# Binding the helical face of the DnaJ B3 J domain

An arginine projects from one helix of the J domain of human DnaJ homolog subfamily B member 3, offering a charged tip for polar bonds and a long stalk for packing. It lies within the site covered by a helical minibinder of 76 residues. All structures and binding effects described here are computed, and none is measured.

Target sequence: MVDYYEVLDVPRQASSEAIKKAYRKLALKWHPDKNPENKEEAERRFKQVAEAYEVLSDAKKRDIYDRYG

Starting binder: SEYERMLMERKLMKVQMPFFNRAWDQAEAEVYAKAPGLSHGEQFRLIQALTFAYLAEPDVKRRIAEKMQAVEREFQ

Predicted complex (target, then binder):
Amino acid sequence: MVDYYEVLDVPRQASSEAIKKAYRKLALKWHPDKNPENKEEAERRFKQVAEAYEVLSDAKKRDIYDRYG
Amino acid sequence: SEYERMLMERKLMKVQMPFFNRAWDQAEAEVYAKAPGLSHGEQFRLIQALTFAYLAEPDVKRRIAEKMQAVEREFQ
Repeated sequence: MVDYYEVLDVPRQASSEAIKKAYRKLALKWHPDKNPENKEEAERRFKQVAEAYEVLSDAKKRDIYDRYG
Repeated sequence: SEYERMLMERKLMKVQMPFFNRAWDQAEAEVYAKAPGLSHGEQFRLIQALTFAYLAEPDVKRRIAEKMQAVEREFQ
């Protein structure tokens, strides 16, 4: 399994603000509409980025992730 | 050069980010106002989808394209 902090390219102790900024940059970069010549790979990375942020942006989910992976 | 291409790519991202951030803030406000009973994950997925829908509106796309073209001309 890919580590969510690695997916967003931020350290484990990153602030909520840093996580949000990293997510927004990566979501814009990998959105399928921005990558028409490689839509399947872009969709895969976009989904990974979105999944990482969904967990790391929620304080309860992030705490659970940090404890149990 | 590779260096010039990297600088151009960074500047292209910089001119797009304000449009993205405004679209996200608008989507957040709408989803929180109209769907407060959804879970955080459900709200996030709606906010994300709505943000890109706003960015896809023709007027917004045209304004973003104009900014990106201006950047590209700087690097000709």

Binder helix 1 surrounds this arginine, target Arg24: Met17, Phe20 and Trp24 rest against it, Asn21 hydrogen-bonds to it, and Asp25 forms a salt bridge. Binder helix 2 spans the surface from target Asp58 to His31. Each step mutates the best design so far, called the template.

## The aromatic side chains

Where H40T/F44L is made in helix 2, predicted affinity is essentially preserved. Binder His40 lies against target Ser57 and Asp58, whereas threonine only grazes Asp58. Leucine keeps the contacts of binder Phe44 with target Tyr53 and Glu54 but loses Tyr23 and Ala50. A smaller hydrophobic side chain seems adequate here, but the pair brings no gain and is not kept.

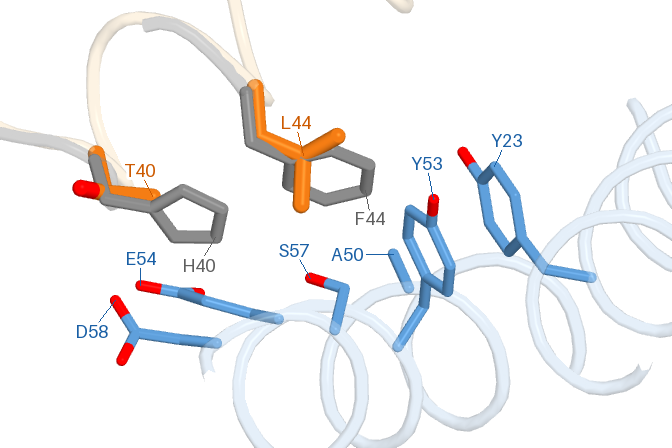
H40T/F44L near target Tyr23, Tyr53, Glu54, Ser57 and Asp58, with old side chains gray, new ones orange and target residues blue. Each close-up shows one of several predicted models, with close polar atoms joined by dashes; the text follows the consensus of the predictions, so the two can differ.

With H40L, the binder is expected to engage the target far less readily. No reliable bound arrangement emerges. Since threonine is tolerated in the previous pair, the difficulty may be a wholly nonpolar group beside target Ser57 and Asp58.

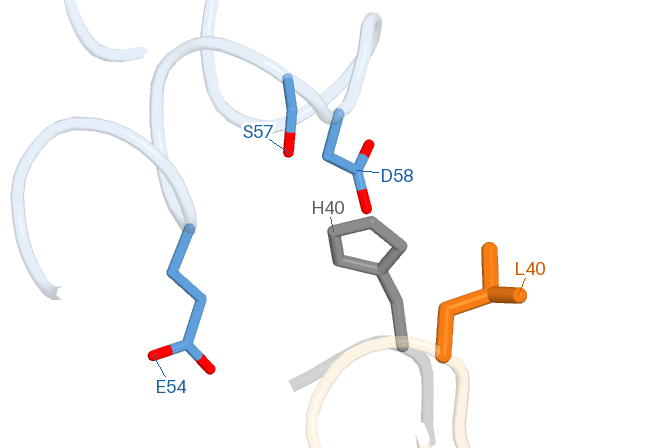
H40L beside target Glu54, Ser57 and Asp58.

After F52N, modelled binding deteriorates sharply. Binder Phe52, on helix 2, sits among target Ala27, Leu28, His31 and Phe46. The variant cannot be placed with confidence, but a small amide is probably a poor substitute for a ring in this largely nonpolar patch.

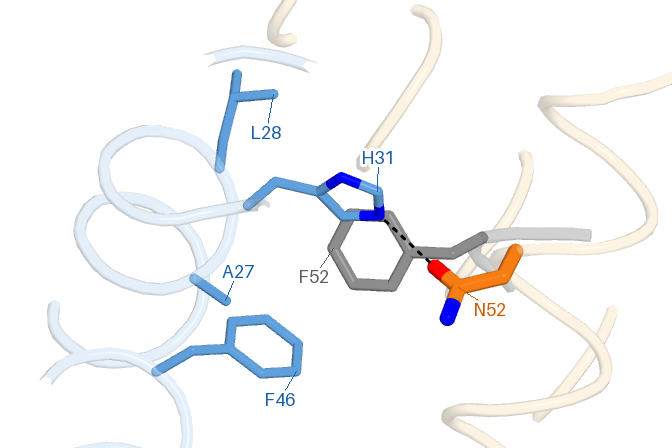
F52N among target Ala27, Leu28, His31 and Phe46.

Carrying W24F/K67E, the computed complex appears more stable than the template. Binder Phe24 retains the contacts of tryptophan with target Tyr23 and Arg24 and adds Lys20, which also gains a salt bridge to binder Glu28. Meanwhile, binder Phe52 loses touch with target Leu28. Position 67, on binder helix 3, has no steady contact before or after. The smaller ring may let helix 1 settle against the lysine, although neither mutation is tested alone. Both enter the template.

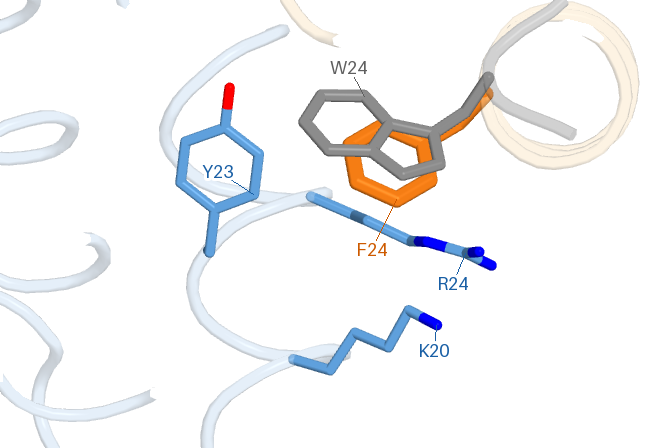
W24F against target Lys20, Tyr23 and Arg24.

With M13F/F44I in place, the binder is predicted to underperform the template. On helix 1, Phe13 adds target Lys25 to the Leu28 and Lys29 that methionine already touches. Binder Ile44 keeps only target Tyr53, and binder Asn21 loses its hydrogen bond. Isoleucine, branched near the backbone, may cover this surface poorly, but either mutation could be responsible.

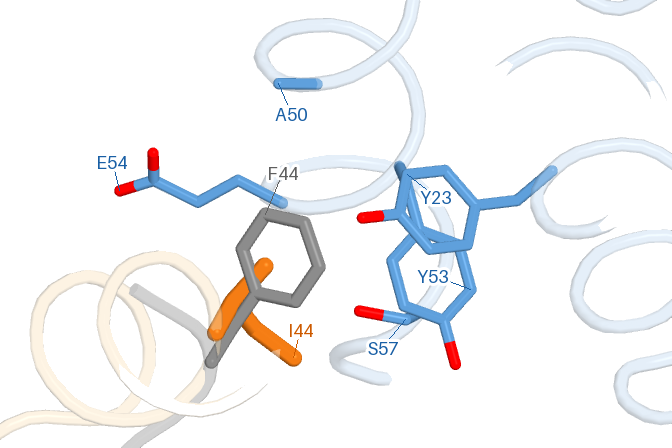
F44I facing target Tyr23, Ala50, Tyr53 and Glu54.

Between the template and the F52V variant, the better predicted binder is by far the template. Valine just brushes target His31 and reaches neither Ala27 nor Phe46, and binder Gln48 also parts from Phe46. New polar bonds elsewhere do not compensate. Taken with F52N, this suggests that the patch needs bulk as well as hydrophobicity.

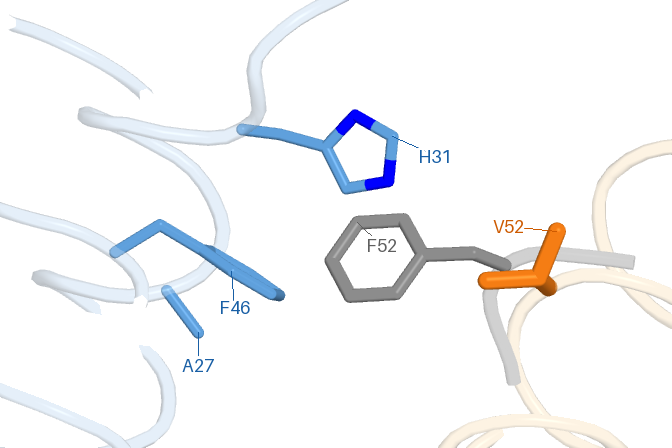
F52V near target Ala27, His31 and Phe46.

## Polar contacts and their surroundings

Where D25G/H40Y is made, computed affinity falls steeply. Glycine removes the salt bridge to target Arg24 and may loosen helix 1, where Gln16 and Asn21 lose hydrogen bonds to target Lys34 and Arg24. Binder Tyr40 hydrogen-bonds to target Ser57, as histidine does in this template, but no longer nestles against Ser57 and Asp58. The two effects cannot be separated.

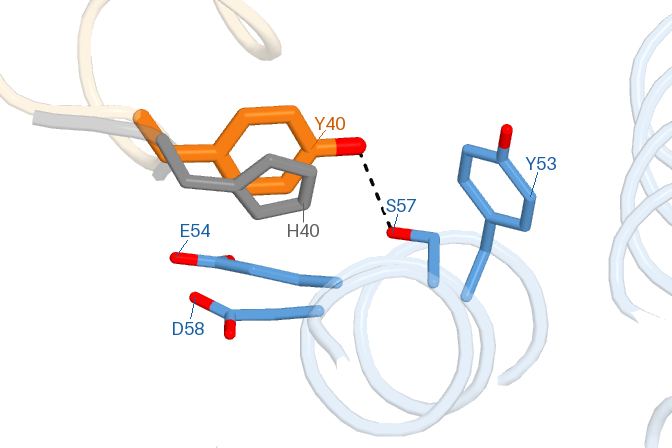
H40Y beside target Tyr53, Glu54, Ser57 and Asp58.

Given R22K, the binder is expected to bind about as before. Neither side chain at this helix 1 position steadily touches the target, and the positive charge is conserved. The template stays unchanged.

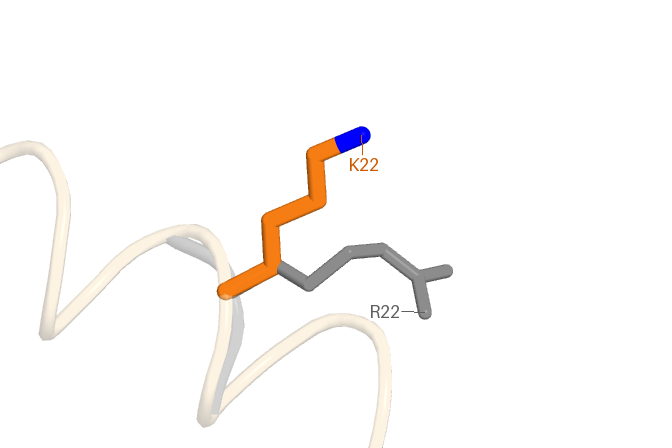
R22K, with no target residue near enough to draw.

After Y54K, predicted binding improves slightly, and the mutation joins the template. Neither tyrosine nor lysine at this helix 2 position makes a lasting target contact, so the contacts leave the gain unexplained.

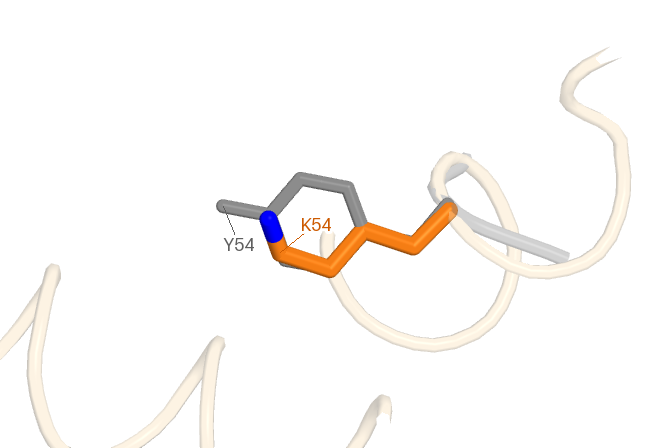
Y54K, with no target residue within drawing range.

Carrying G41A/L46A, the modelled complex appears less stable than the template. On helix 2, Gly41 skims target Glu54 and Lys61, whereas alanine presses against Glu54. Binder position 46 has no steady contact in either form, and binder Phe24 loses target Lys20. The added methyl may shift the binder, or the missing leucine may weaken its fold.

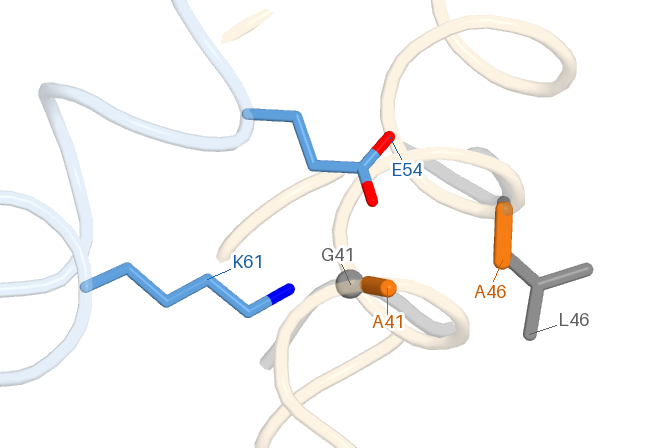
G41A/L46A with target Glu54 and Lys61.

With Q48E in place, the binder falls short of the template in the prediction. Like glutamine, glutamate on helix 2 hydrogen-bonds to target Tyr23 and lies against Phe46, although binder Phe52 loses target Ala27. With the contacts so similar, a plausible cost is the partial burial of a negative charge.

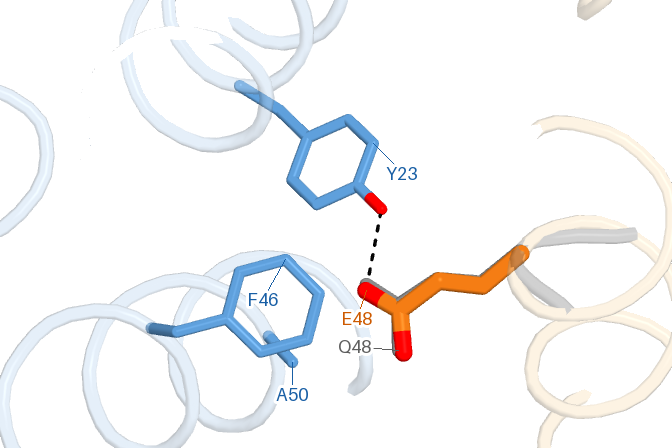
Q48E near target Tyr23, Phe46 and Ala50.

Of the template and the M17F/F44K variant, the template is computed to bind far better. The variant finds no dependable placement. Binder Met17 lies along target Arg24, Lys25 and Leu28, where a rigid ring may fit badly, while Lys44 would bring a charge to the mostly nonpolar surface that binder Phe44 covers. Either could account for the loss.

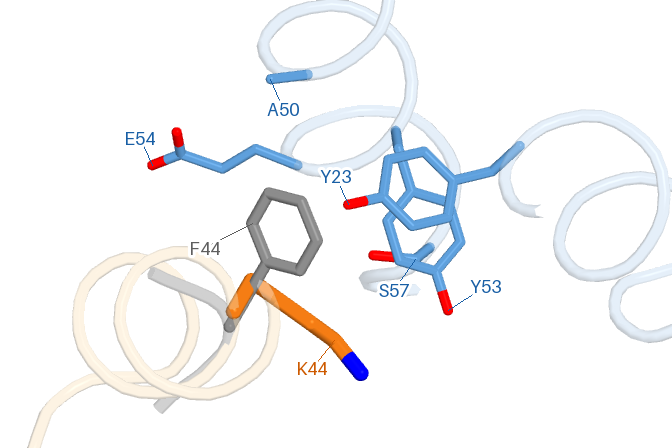
F44K facing target Tyr23, Ala50, Tyr53 and Glu54.

## Around target Leu28, His31 and Lys34

Where I64T is made, predicted affinity climbs slightly, and the variant becomes the template. This helix 3 position has no persistent target contact with either side chain, so the interface offers no direct explanation.

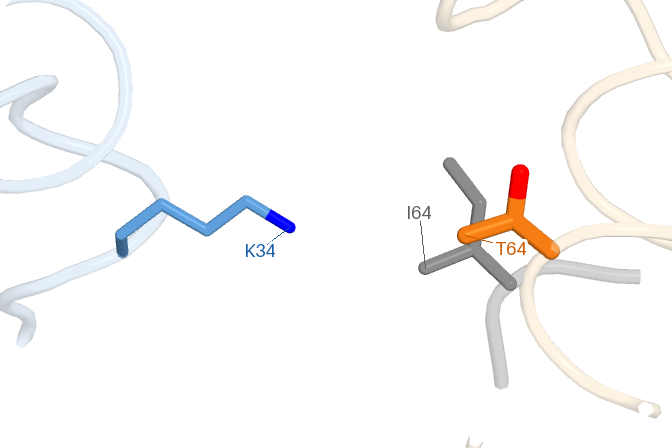
I64T with target Lys34.

Bearing Q16A, the binder is expected to engage the target much as before. In this template, Gln16 on helix 1 only grazes target Leu28 and Lys34, and alanine still brushes Leu28. The glutamine amide therefore seems dispensable, and the accompanying loss of binder Asn21's hydrogen bond has little apparent cost. The mutation is not kept.

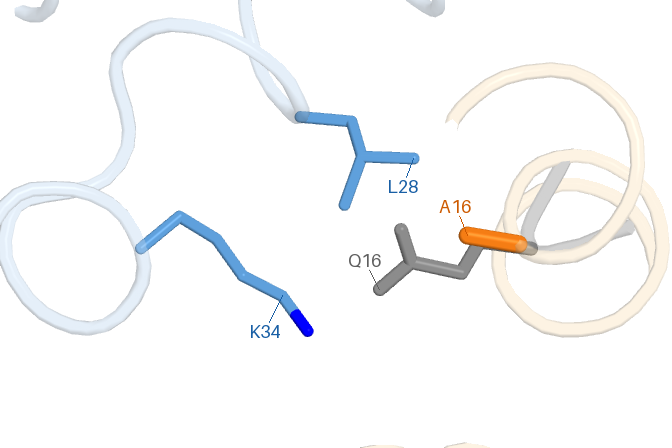
Q16A beside target Leu28 and Lys34.

After Q16I, computed binding deteriorates greatly. Isoleucine makes fuller contact with target Leu28, and binder Asn21 gains packing against target Arg24, so the contacts do not explain the decline. As alanine is tolerated, branched bulk may be awkward here.

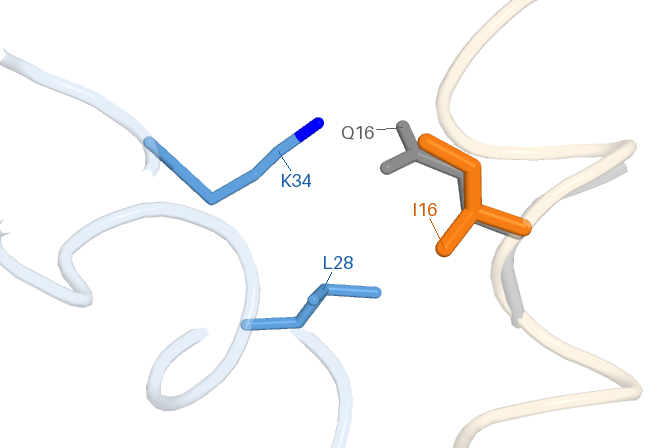
Q16I beside target Leu28 and Lys34.

Carrying Q16W/E28Q, the predicted complex appears far less stable than the template. Its geometry is too uncertain to assign contacts. Tryptophan may crowd the space beside target Leu28, and neutral glutamine cannot reproduce binder Glu28's salt bridge to target Lys20, but their shares in the loss are unknown.

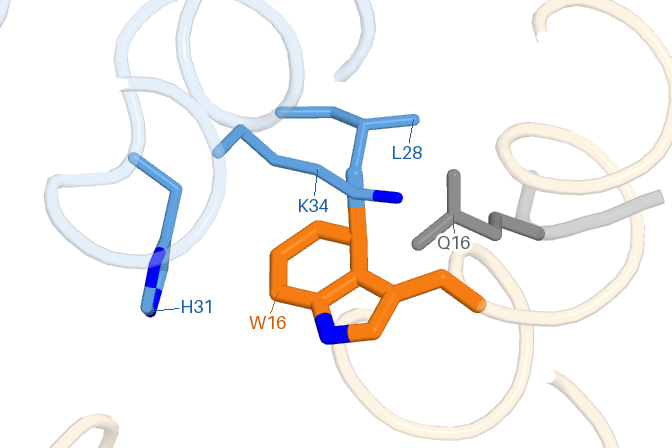
Q16W near target Leu28, His31 and Lys34.

With F52N placed in the current template, the binder is predicted to underperform it by a wide margin. Asparagine hydrogen-bonds to target His31 but gives up the ring's packing against Ala27, His31 and Phe46. Binder Asn21 and His40 also lose hydrogen bonds. The new polar bond apparently cannot repay the lost hydrophobic burial.

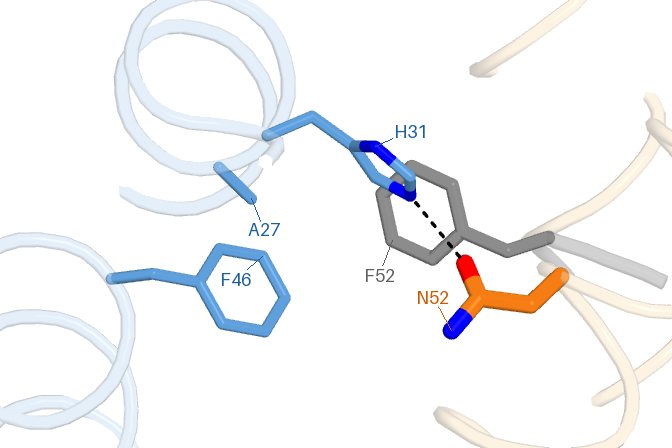
F52N near target Ala27, His31 and Phe46.

## The interface as a whole

The best design carries W24F/Y54K/I64T/K67E. Its interface is modelled with confidence, and it is predicted to bind far better than the starting binder.

Final binder: SEYERMLMERKLMKVQMPFFNRAFDQAEAEVYAKAPGLSHGEQFRLIQALTFAKLAEPDVKRRTAEEMQAVEREFQ

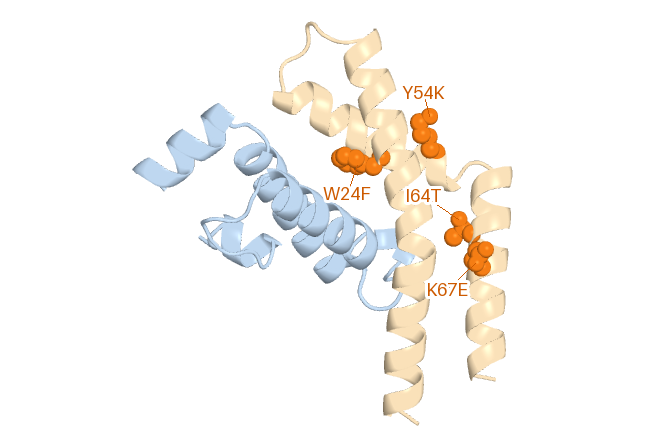
The final complex, with the target pale blue, the binder pale orange and side chains that differ from the start as orange spheres.

On binder helix 1, the predictions favor hydrophobic Met13, Met17, Phe20 and Phe24 along the target helix from Lys20 to Lys29, with acidic Asp25 and Glu28 pairing with target Arg24 and Lys20. On helix 2, the clearest preference is for a large nonpolar ring at position 52, against target Ala27, His31 and Phe46. Neutral Gln48 bonds to target Tyr23, and Arg45 pairs with target Glu54. Binder position 40 appears to suit a modest polar side chain and position 44 phenylalanine or leucine, although much of that evidence comes from paired mutations.

The predictions disfavor small residues at binder position 52, leucine at 40, a negative charge at 48, and isoleucine or perhaps other bulky groups at 16. Less certainly, they argue against isoleucine or lysine at 44, enlarging Gly41, and removing the acids that face target Arg24 and Lys20.